# An Antibody Fv Against an Iron-Sulfur Cluster Biosynthesis Family Protein

The target was an iron-sulfur cluster biosynthesis family protein from *Chengkuizengella*, of which the sequence below may be one domain.

Target sequence: MQITITESAKNELMNKVNTDQYYIKLAHDAEGCGCIMSGVAQLWIVDEKDEFDLESNSEPFSILYDSRHEVFFEQEMKLDYIPNKKSFSLSSKQQIYNASMNLYKK

Starting antibody, heavy chain variable domain (HC) and light chain variable domain (LC), each numbered sequentially from its first residue: VH: QVQLVESGGGLVQPGRSLRLSCAASGFTIGDYAMHWVRQVPGKGLEWVSGINRLDGKTVYADFVKGRFTIARDNAKNSLFLQMNSLRAEDTALYYCAKLGDLFPRGNRGMDVWGQGTTVTVSS VL: AIQMTQSPSSLSASVGDRVTITCRTSQTHRGPVNWYQQKPGKAPKLLIYDASHLQSGVPSRFSGSGYGTDFTLTISSLQPEDFATYFCQQHRKGISAFGQGTKVEIK

A model of the two together, with the target as the first chain:
Amino acid sequence: MQITITESAKNELMNKVNTDQYYIKLAHDAEGCGCIMSGVAQLWIVDEKDEFDLESNSEPFSILYDSRHEVFFEQEMKLDYIPNKKSFSLSSKQQIYNASMNLYKK
Amino acid sequence: QVQLVESGGGLVQPGRSLRLSCAASGFTIGDYAMHWVRQVPGKGLEWVSGINRLDGKTVYADFVKGRFTIARDNAKNSLFLQMNSLRAEDTALYYCAKLGDLFPRGNRGMDVWGQGTTVTVSS
Amino acid sequence: AIQMTQSPSSLSASVGDRVTITCRTSQTHRGPVNWYQQKPGKAPKLLIYDASHLQSGVPSRFSGSGYGTDFTLTISSLQPEDFATYFCQQHRKGISAFGQGTKVEIK
């Protein structure tokens, strides 16, 4: 899985997260939507890697993802930050996964 | 060239104070988490204190809480350790260490170390 | 406080041997460790960060692995310059701790 982090997203993550102490995780959260197959993409701040977590191919930060949820994402995606919305966006060439994401500390 | 140089070590009596300095060159000290680590010669490494990159929050090993204070001065590109109420067991070589680069990956290792400064606490 | 246990405390090996050093963290302080090499009179040198990532300039005979609470440093073919003391270290939420060290000696 490859995630391209834009300069805007990089700067926001550096300003909000001590990445030398925490991991950034791309989550598929089905609990928020109530639908098993319609989970919402979210960004989580976590303090450890779990058993099924893998590192995406991303720069400058490794983004974790649960290998069991990989089926809900594409192999190439872009993470952007939109300053006037104060939120992140996750997309691919084919679709928008979430146009307005916040960071959640878990 | 990236470098850390410690100074301020010496011989002091128990109960006295010392201030250690660590001058950074080749990088901006405020861009990284910084740490003090000590070592009795022939013994293991013992973490003393750290200061965060982002918010400057300080943390301390239990053995030094209330006695030692870590501080960073970005204008001087320097890290400090104020050591009060020194004890014989504080005798060690004190290293300054930088946490690794944020690019291309977050590096949680201490990738740059100084050569250390010796503190001897003895009557 | 992070608590870490290294095994063994020391070992004797010959050039060309495969060397394995283990590090155990606690269930309350799970997460990857870093590995350092230290030679007498020198500062520690970072070898492996975040359990398995090789630090720039470190030979590929060094590798790290592990998950959760159990981590391993491996030297695939020991070289004369690898006789040293090795430390594991966890850095978590700004707090750090080191294992007690493993001395690798000539057999």

Structures and binding changes alike are computed predictions; none was measured.

## HC R53I + HC G106A + LC P32E

The first candidate changed three loops. HC R53, in CDR-H2, used its side chain to hydrogen-bond to the backbone of target M14 and V17. HC G106, in CDR-H3, only grazed target P60, and LC P32, in CDR-L1, only grazed target Y23. In the triple variant, recognition of the target was predicted to be poorer, so the starting design was kept. None of the three new residues could be placed reliably. Isoleucine cannot form arginine's side-chain hydrogen bonds, which may have contributed, but the mutations were not separated.

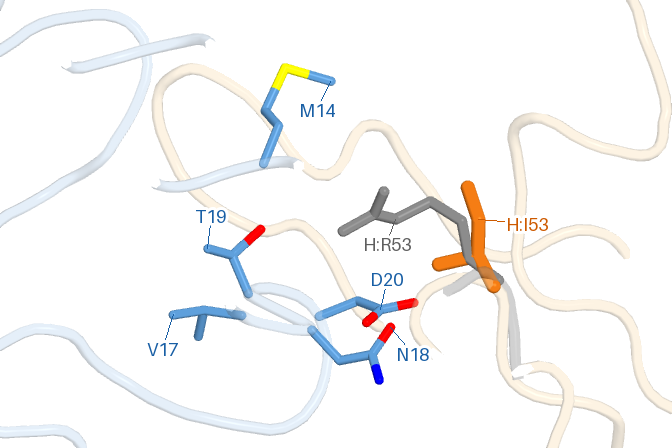
HC R53I, with the variant laid onto the earlier design's pose, near target M14, V17, N18, T19 and D20; the old side chain is gray, the new one orange and the target's residues blue. These views use one predicted model apiece and draw its polar contacts as dashes; the description keeps to bonds found in a majority of the models.

## LC D50Q

LC D50, in CDR-L2, hydrogen-bonded to target Y23 and formed a salt bridge with target K49, although it also sat close to the like-charged target E55. Once D50Q was introduced, the antibody became, by prediction, a weaker binder, and the mutation was dropped. The position of Q50 was uncertain. The likely reason is charge: glutamine is polar but neutral, so it cannot replace the salt bridge to K49.

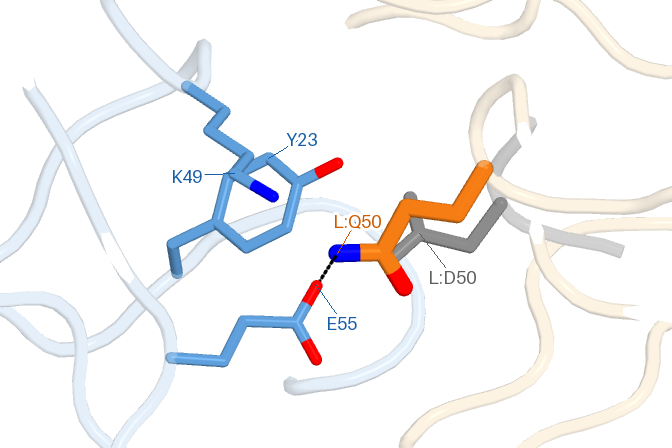
LC D50Q, with target Y23, K49 and E55.

## HC R108F

HC R108, in CDR-H3, hydrogen-bonded through its side chain to the backbone of target D20 and Y22, and packed on target D20 and Y23. With R108F, the antibody was predicted to outperform the best design so far, and F108 was carried forward. The phenylalanine kept the packing on D20 and Y23 but gave up the hydrogen bonds. Nearby, HC R53 and HC D101 gained hydrogen bonds to target T19, while HC R105 lost a backbone-to-backbone bond with target P60. An aromatic ring probably suited the tyrosine-lined surface better than a charged chain did.

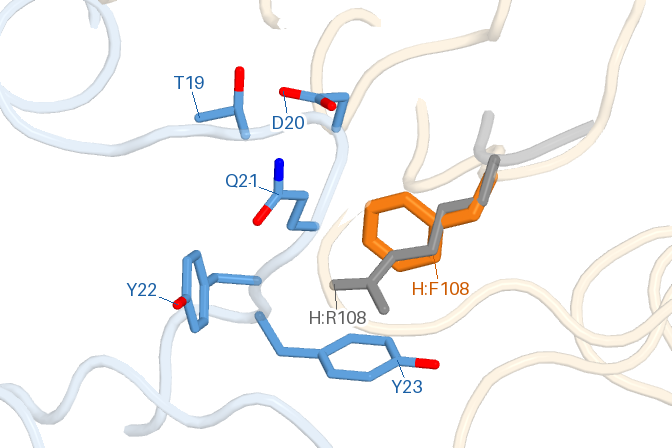
HC R108F, with target T19, D20, Q21, Y22 and Y23.

## HC L54T + HC D101Y + LC H53F

HC L54, in CDR-H2, packed on target N15, V17 and N18. HC D101, in CDR-H3, contacted target T19 while lying near the like-charged target D20. LC H53, in CDR-L2, hydrogen-bonded to target E55. The affinity of this variant, set against the best design so far, was predicted to come out behind, and all three mutations were discarded. T54 hydrogen-bonded to D20 but packed only on N18; Y101 hydrogen-bonded to target Y22; F53 packed on E55 without the hydrogen bond. Lost nonpolar surface at position 54 is a plausible contributor, though the three changes were not isolated.

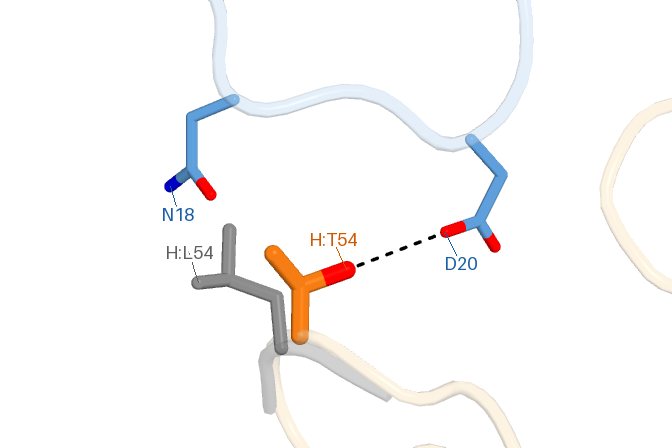
HC L54T, with the old binder laid onto the new pose, near target N18 and D20.

## HC R53I + HC L54H + HC R105S

R53I returned, now beside a change to its neighbor. HC R53 was hydrogen-bonding to target T19 as well as to the backbone of M14 and V17, and HC L54 still packed on target N15, V17 and N18. HC R105, in CDR-H3, hydrogen-bonded to target S62. The summary for this candidate was a large predicted setback, and the best design so far stood. No new side chain had a dependable position. Removing arginine's hydrogen bonds and leucine's nonpolar packing together may have weakened CDR-H2, but the share owed to R105S is unknown.

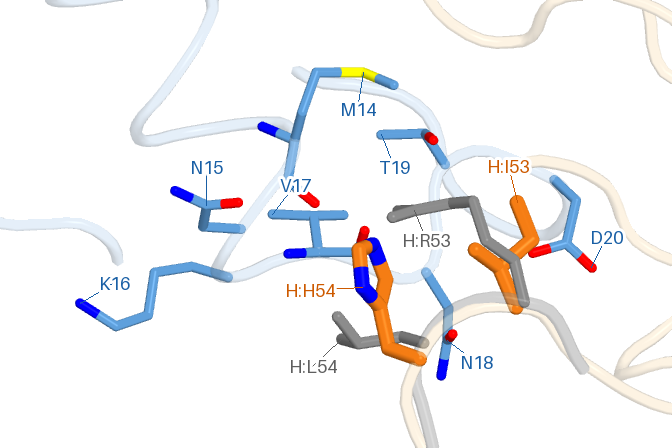
HC R53I and HC L54H, with the variant laid onto the earlier design's pose, near target M14, N15, K16, V17, N18, T19 and D20.

## HC F103T

HC F103, in CDR-H3, packed on target K10, M14, P60 and F61. Where F103T was made, the antibody's predicted affinity was essentially preserved; with no gain, F103 was retained. T103 did little more than graze P60, and hydrogen bonds from HC R53 and HC D101 to target T19 also disappeared. The only gain was packing by HC N52 on target N18. These contacts do not explain why so much lost packing cost so little.

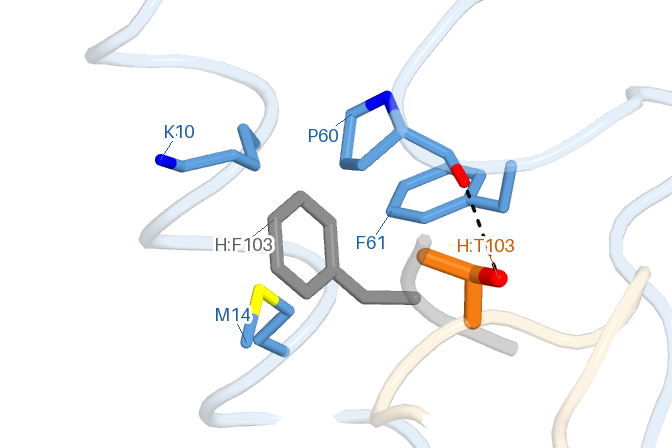
HC F103T, with target K10, M14, P60 and F61.

## HC R105L + LC R30S

HC R105 hydrogen-bonded to target S62. LC R30, in CDR-L1, formed a salt bridge with target D50, packed on target E48 and hydrogen-bonded to E48 through its own backbone. In the double variant, recognition was predicted to be poorer, and neither mutation was kept. L105 packed on target T19, I24 and F61, while S30 scarcely met E48. LC R92 picked up a salt bridge with E48, but HC D101 lost its contacts with T19. The gains and losses do not settle which mutation did the harm.

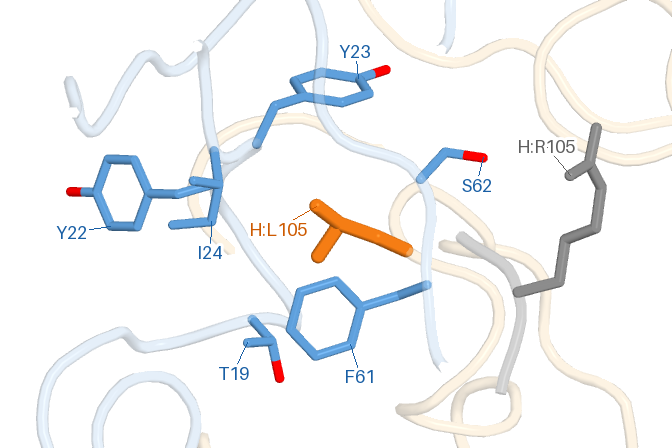
HC R105L, with the old binder laid onto the new pose, near target T19, Y22, Y23, I24, F61 and S62.

## HC A33D + HC G100S

HC A33, in CDR-H1, packed on target D20, and HC G100, in CDR-H3, lay at the edge of the same residue. Once both mutations were introduced, the antibody became, by prediction, a far weaker binder, so A33 and G100 stayed. Neither replacement had a trustworthy position. The likeliest problem was D33, whose negative charge would face the negative charge of D20, although G100S was not tested apart from it.

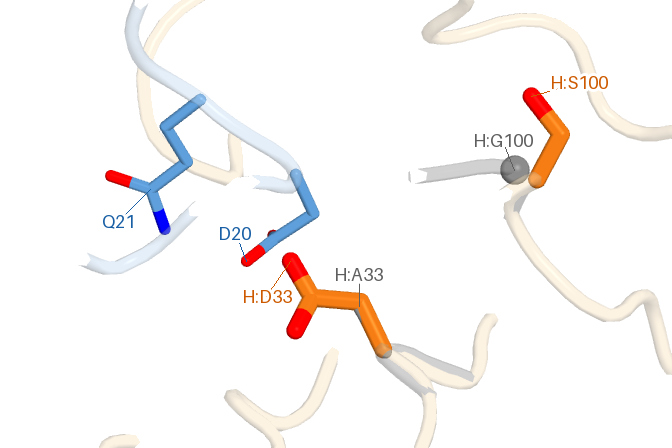
HC A33D and HC G100S, with the variant laid onto the earlier design's pose, near target D20 and Q21.

## HC P104I + LC H29R + LC D50W

HC P104, in CDR-H3, lightly touched target P60 and F61. LC H29, in CDR-L1, packed on and hydrogen-bonded to target D47 and E48. LC D50 kept its hydrogen bond to target Y23 and its salt bridge with target K49. This candidate was predicted to underperform the best design so far by a wide margin, and it was set aside. The new side chains could not be located with confidence. Tryptophan cannot make the salt bridge to K49, which offers a partial reason, but the three effects cannot be divided.

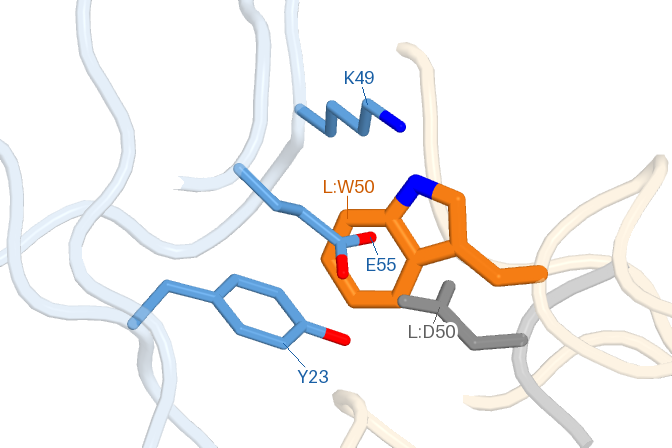
LC D50W, with target Y23, K49 and E55.

## HC A33D + HC F103W

A33D was tried again, this time with a larger aromatic residue at HC 103. A33 packed on target D20; F103 packed on target K10, M14, P60 and F61. The affinity of the double variant, set against the best design so far, was predicted to come out far behind, and the design was left unchanged. Both new positions were unresolved. Repulsion between D33 and D20 is again a reasonable inference, while the effect of W103 remains hidden by its partner.

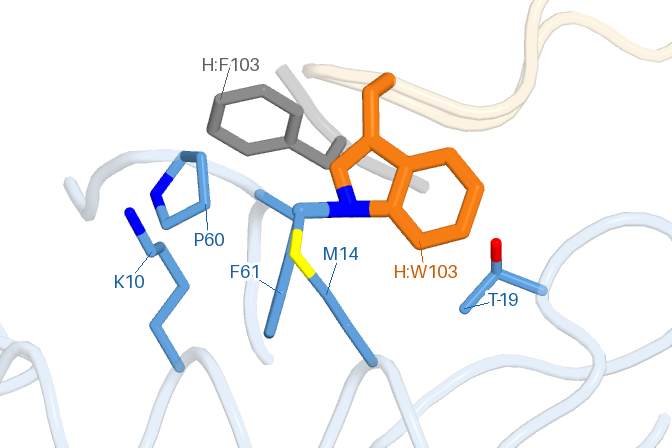
HC F103W, with target K10, M14, T19, P60 and F61.

## HC F103Y + LC R30H

HC F103 still packed on target K10, M14, P60 and F61. LC R30 still paired with target D50, packed on target E48 and hydrogen-bonded to E48 through its backbone. The summary for this pair was a predicted improvement, and both mutations were carried forward. Y103 kept the packing on K10, M14 and P60, and H30 kept the backbone bond but not the salt bridge. HC N52 gained packing and a hydrogen bond at target D20. That may have helped, but the contacts do not show which mutation deserves the credit.

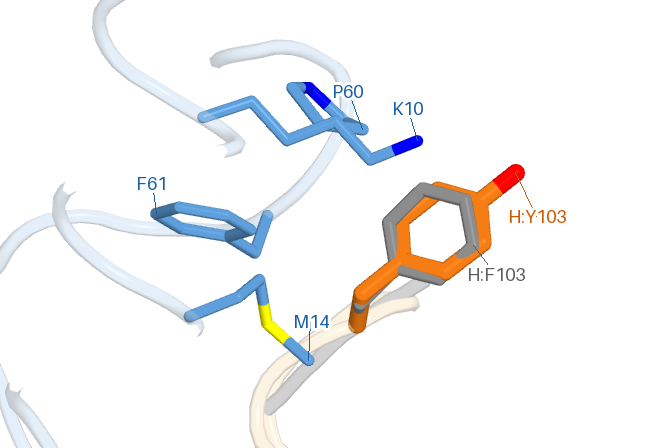
HC F103Y, with target K10, M14, P60 and F61.

## HC R53G + LC P32V + LC G94Y

HC R53 again hydrogen-bonded to the backbone of target M14 and V17. LC P32 packed on target Y22 and Y23, and LC G94, in CDR-L3, hydrogen-bonded to Y22 through its backbone. Where these mutations were made, the antibody's predicted affinity slipped badly, and none was adopted. No replacement could be positioned securely. Glycine has no side chain with which to replace arginine's hydrogen bonds, a likely contributor, but the two light-chain changes may also have mattered.

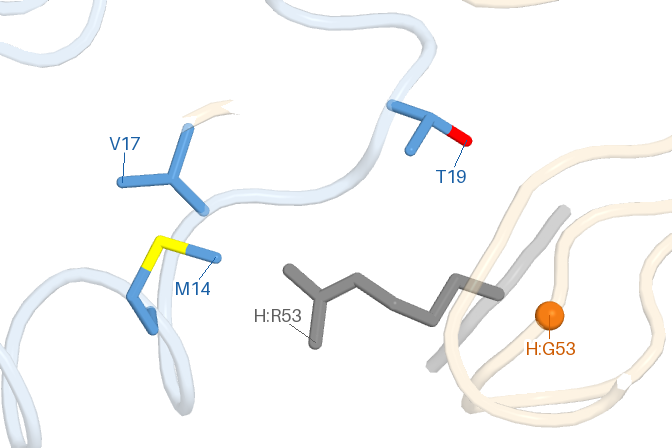
HC R53G, with the variant laid onto the earlier design's pose, near target M14, V17 and T19.

## HC N52L + LC V33I

HC N52, in CDR-H2, hydrogen-bonded to target T19 and D20 and packed on D20. LC V33, in CDR-L1, had no steady contact with the target. In the double variant, recognition was predicted to be intact, neither clearly better nor worse, so the best design so far was not replaced. L52 lost the hydrogen bonds but packed on target N18, T19 and D20; I33 still had no steady contact. Broader nonpolar packing may have offset the lost polar contacts.

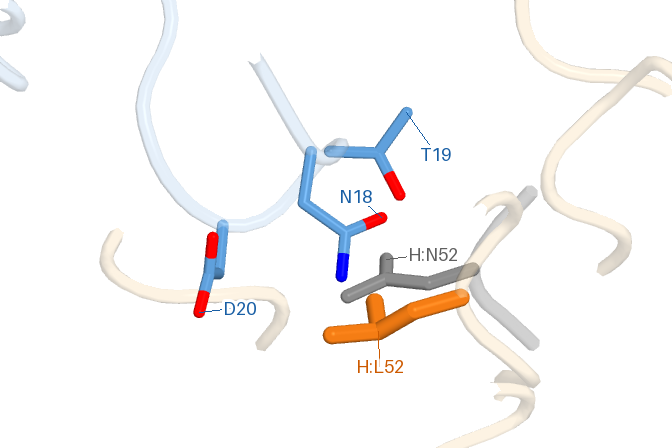
HC N52L, with target N18, T19 and D20.

## HC K57S + LC H91N

HC K57, in CDR-H2, formed a salt bridge with target D20, and LC H91, in CDR-L3, packed on target Y22. Once the pair was introduced, the antibody became, by prediction, neither a tighter nor a weaker binder, and it was not carried forward. S57 had no steady target contact, whereas N91 still packed on Y22. LC H30 gained a backbone-to-backbone bond with target K49. The K57 salt bridge may have contributed little, or its loss may have been offset.

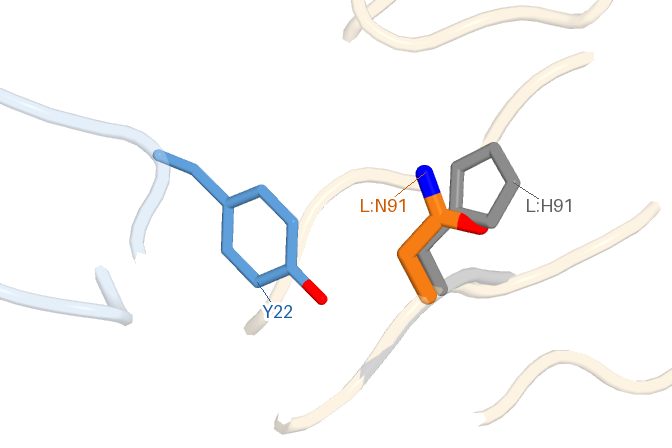
LC H91N, with target Y22.

## HC N52R + HC L102I + HC F108R

HC N52 engaged target T19 and D20. HC L102, in CDR-H3, packed on target M14, V17, I24 and F61, while HC F108 packed on target T19 and Y22. The antibody carrying all three mutations was predicted to underperform the best design so far by a large margin, and it was rejected. R52 packed on target Q21 and hydrogen-bonded to Y22. R108 regained side-chain hydrogen bonds to the target backbone, at T19 and Y22, but I102 packed only on M14. Lost nonpolar packing in CDR-H3 probably outweighed the new polar contacts.

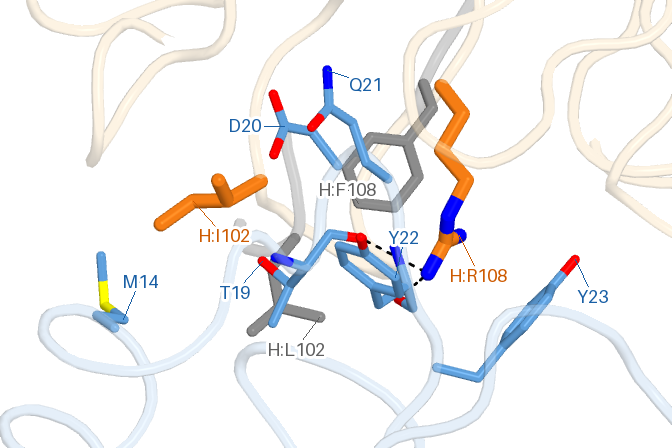
HC L102I and HC F108R, with the old binder laid onto the new pose, near target M14, T19, D20, Q21, Y22 and Y23.

## HC R105P + HC F108R

HC R105 now made only slight contact with target S58, P60, F61 and S62, and HC F108 packed on target T19 and Y22. The affinity of this variant, set against the best design so far, was predicted to come out far behind, so R105 and F108 remained. P105 grazed S62 and R108 grazed D20. HC A33 and HC N52 also lost contacts with T19 and D20. Loss of the aromatic packing at position 108 is a likely contributor, but R105P was not isolated.

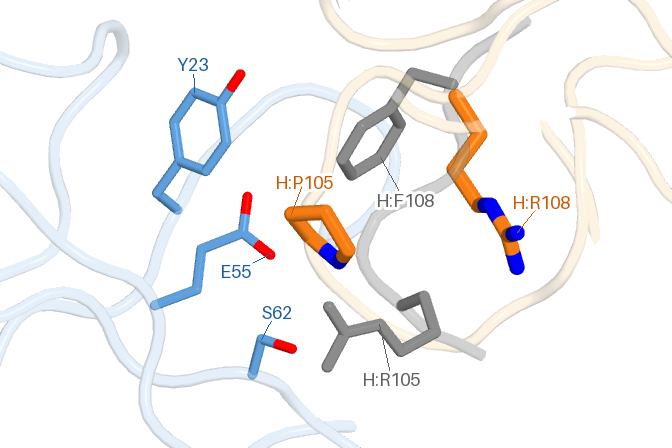
HC R105P and HC F108R, with the old binder laid onto the new pose, near target Y23, E55 and S62.

## HC N52L + HC R105K + LC H91N

N52L and H91N reappeared, joined by a conservative change at HC 105. N52 hydrogen-bonded to target T19 and D20, R105 brushed target S58, P60, F61 and S62, and H91 packed on target Y22. The summary for this candidate was a predicted improvement, and all three mutations were carried forward. L52 packed on target N18, T19 and D20, K105 touched P60 lightly, and N91 kept its packing on Y22. The backbone of HC R53 gained a hydrogen bond to T19. Nonpolar packing by L52 may have helped, but the gain belongs to the combination.

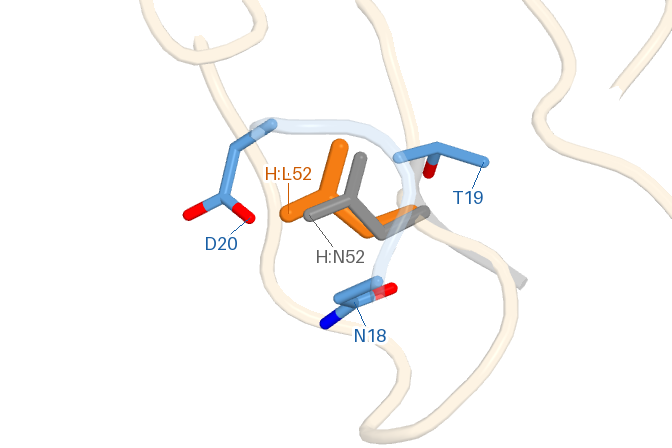
HC N52L, with target N18, T19 and D20.

## HC L52E + HC L54A + LC H53F

HC L52 packed on target N18, T19 and D20. HC L54 packed on target N15, K16 and N18, and LC H53 hydrogen-bonded to target E55. Where all three were changed, the antibody's predicted affinity slipped severely, and the best design so far was kept. None of the new side chains had a reliable position. Glutamate would bring negative charge toward D20, a probable penalty, though the smaller A54 and the loss of H53 may have added to it.

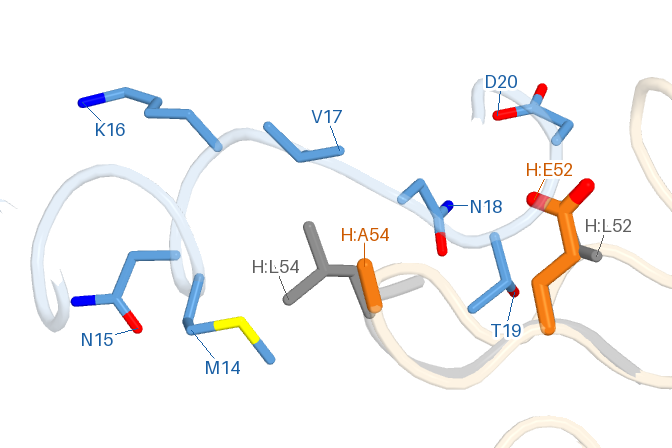
HC L52E and HC L54A, with the variant laid onto the earlier design's pose, near target M14, N15, K16, V17, N18, T19 and D20.

## The final design

The overall best design carried HC N52L + HC F103Y + HC R105K + HC R108F + LC R30H + LC H91N. It was predicted to bind far better than the starting antibody, through a confidently modelled interface.

Final design, HC and LC: VH: QVQLVESGGGLVQPGRSLRLSCAASGFTIGDYAMHWVRQVPGKGLEWVSGILRLDGKTVYADFVKGRFTIARDNAKNSLFLQMNSLRAEDTALYYCAKLGDLYPKGNFGMDVWGQGTTVTVSS VL: AIQMTQSPSSLSASVGDRVTITCRTSQTHHGPVNWYQQKPGKAPKLLIYDASHLQSGVPSRFSGSGYGTDFTLTISSLQPEDFATYFCQQNRKGISAFGQGTKVEIK

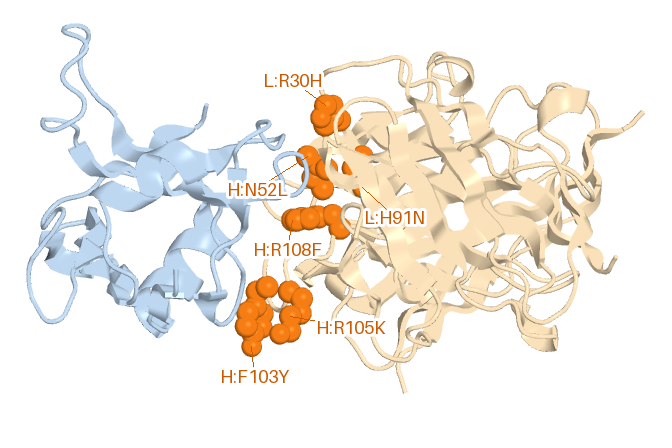
The whole final complex, with the target pale blue, the binder pale orange and the side chains that differ from the start shown as orange spheres.

## What this target wants from a binder

The predictions favor a heavy chain that offers nonpolar and aromatic surface to the target's M14–Y22 stretch and to nearby P60 and F61. The clearest lesson is at HC 108: phenylalanine outperformed arginine when changed alone, and both later candidates that restored arginine fell far behind, though in company. Leucine is favored at HC 54 and 102, where every replacement tried accompanied a loss. Leucine also appears suitable at HC 52, while arginine and glutamate there came with large losses. HC 103 is more tolerant: threonine was neutral, and tyrosine was part of an improvement.

Polar groups have narrower roles. HC R53 is worth keeping for its side-chain hydrogen bonds to the backbone of M14 and V17; every candidate without it did worse, although never with that change alone. On the light chain, an acid at position 50 is favored for pairing with K49, since neutral glutamine was worse by itself. H53 is best kept opposite E55, and the CDR-L3 backbone is best left free to hydrogen-bond to Y22.

The main thing to avoid is added negative charge facing D20, as the candidates with HC A33D and HC L52E suggest. Positive charge is not a cure-all on this acidic surface: losing the HC K57 salt bridge did no clear harm in its pair, and LC R30H belonged to an improvement. At HC 105, lysine was part of a gain, while leucine, serine and proline came with losses, so a basic residue is the safer choice, with its own contribution still unproven.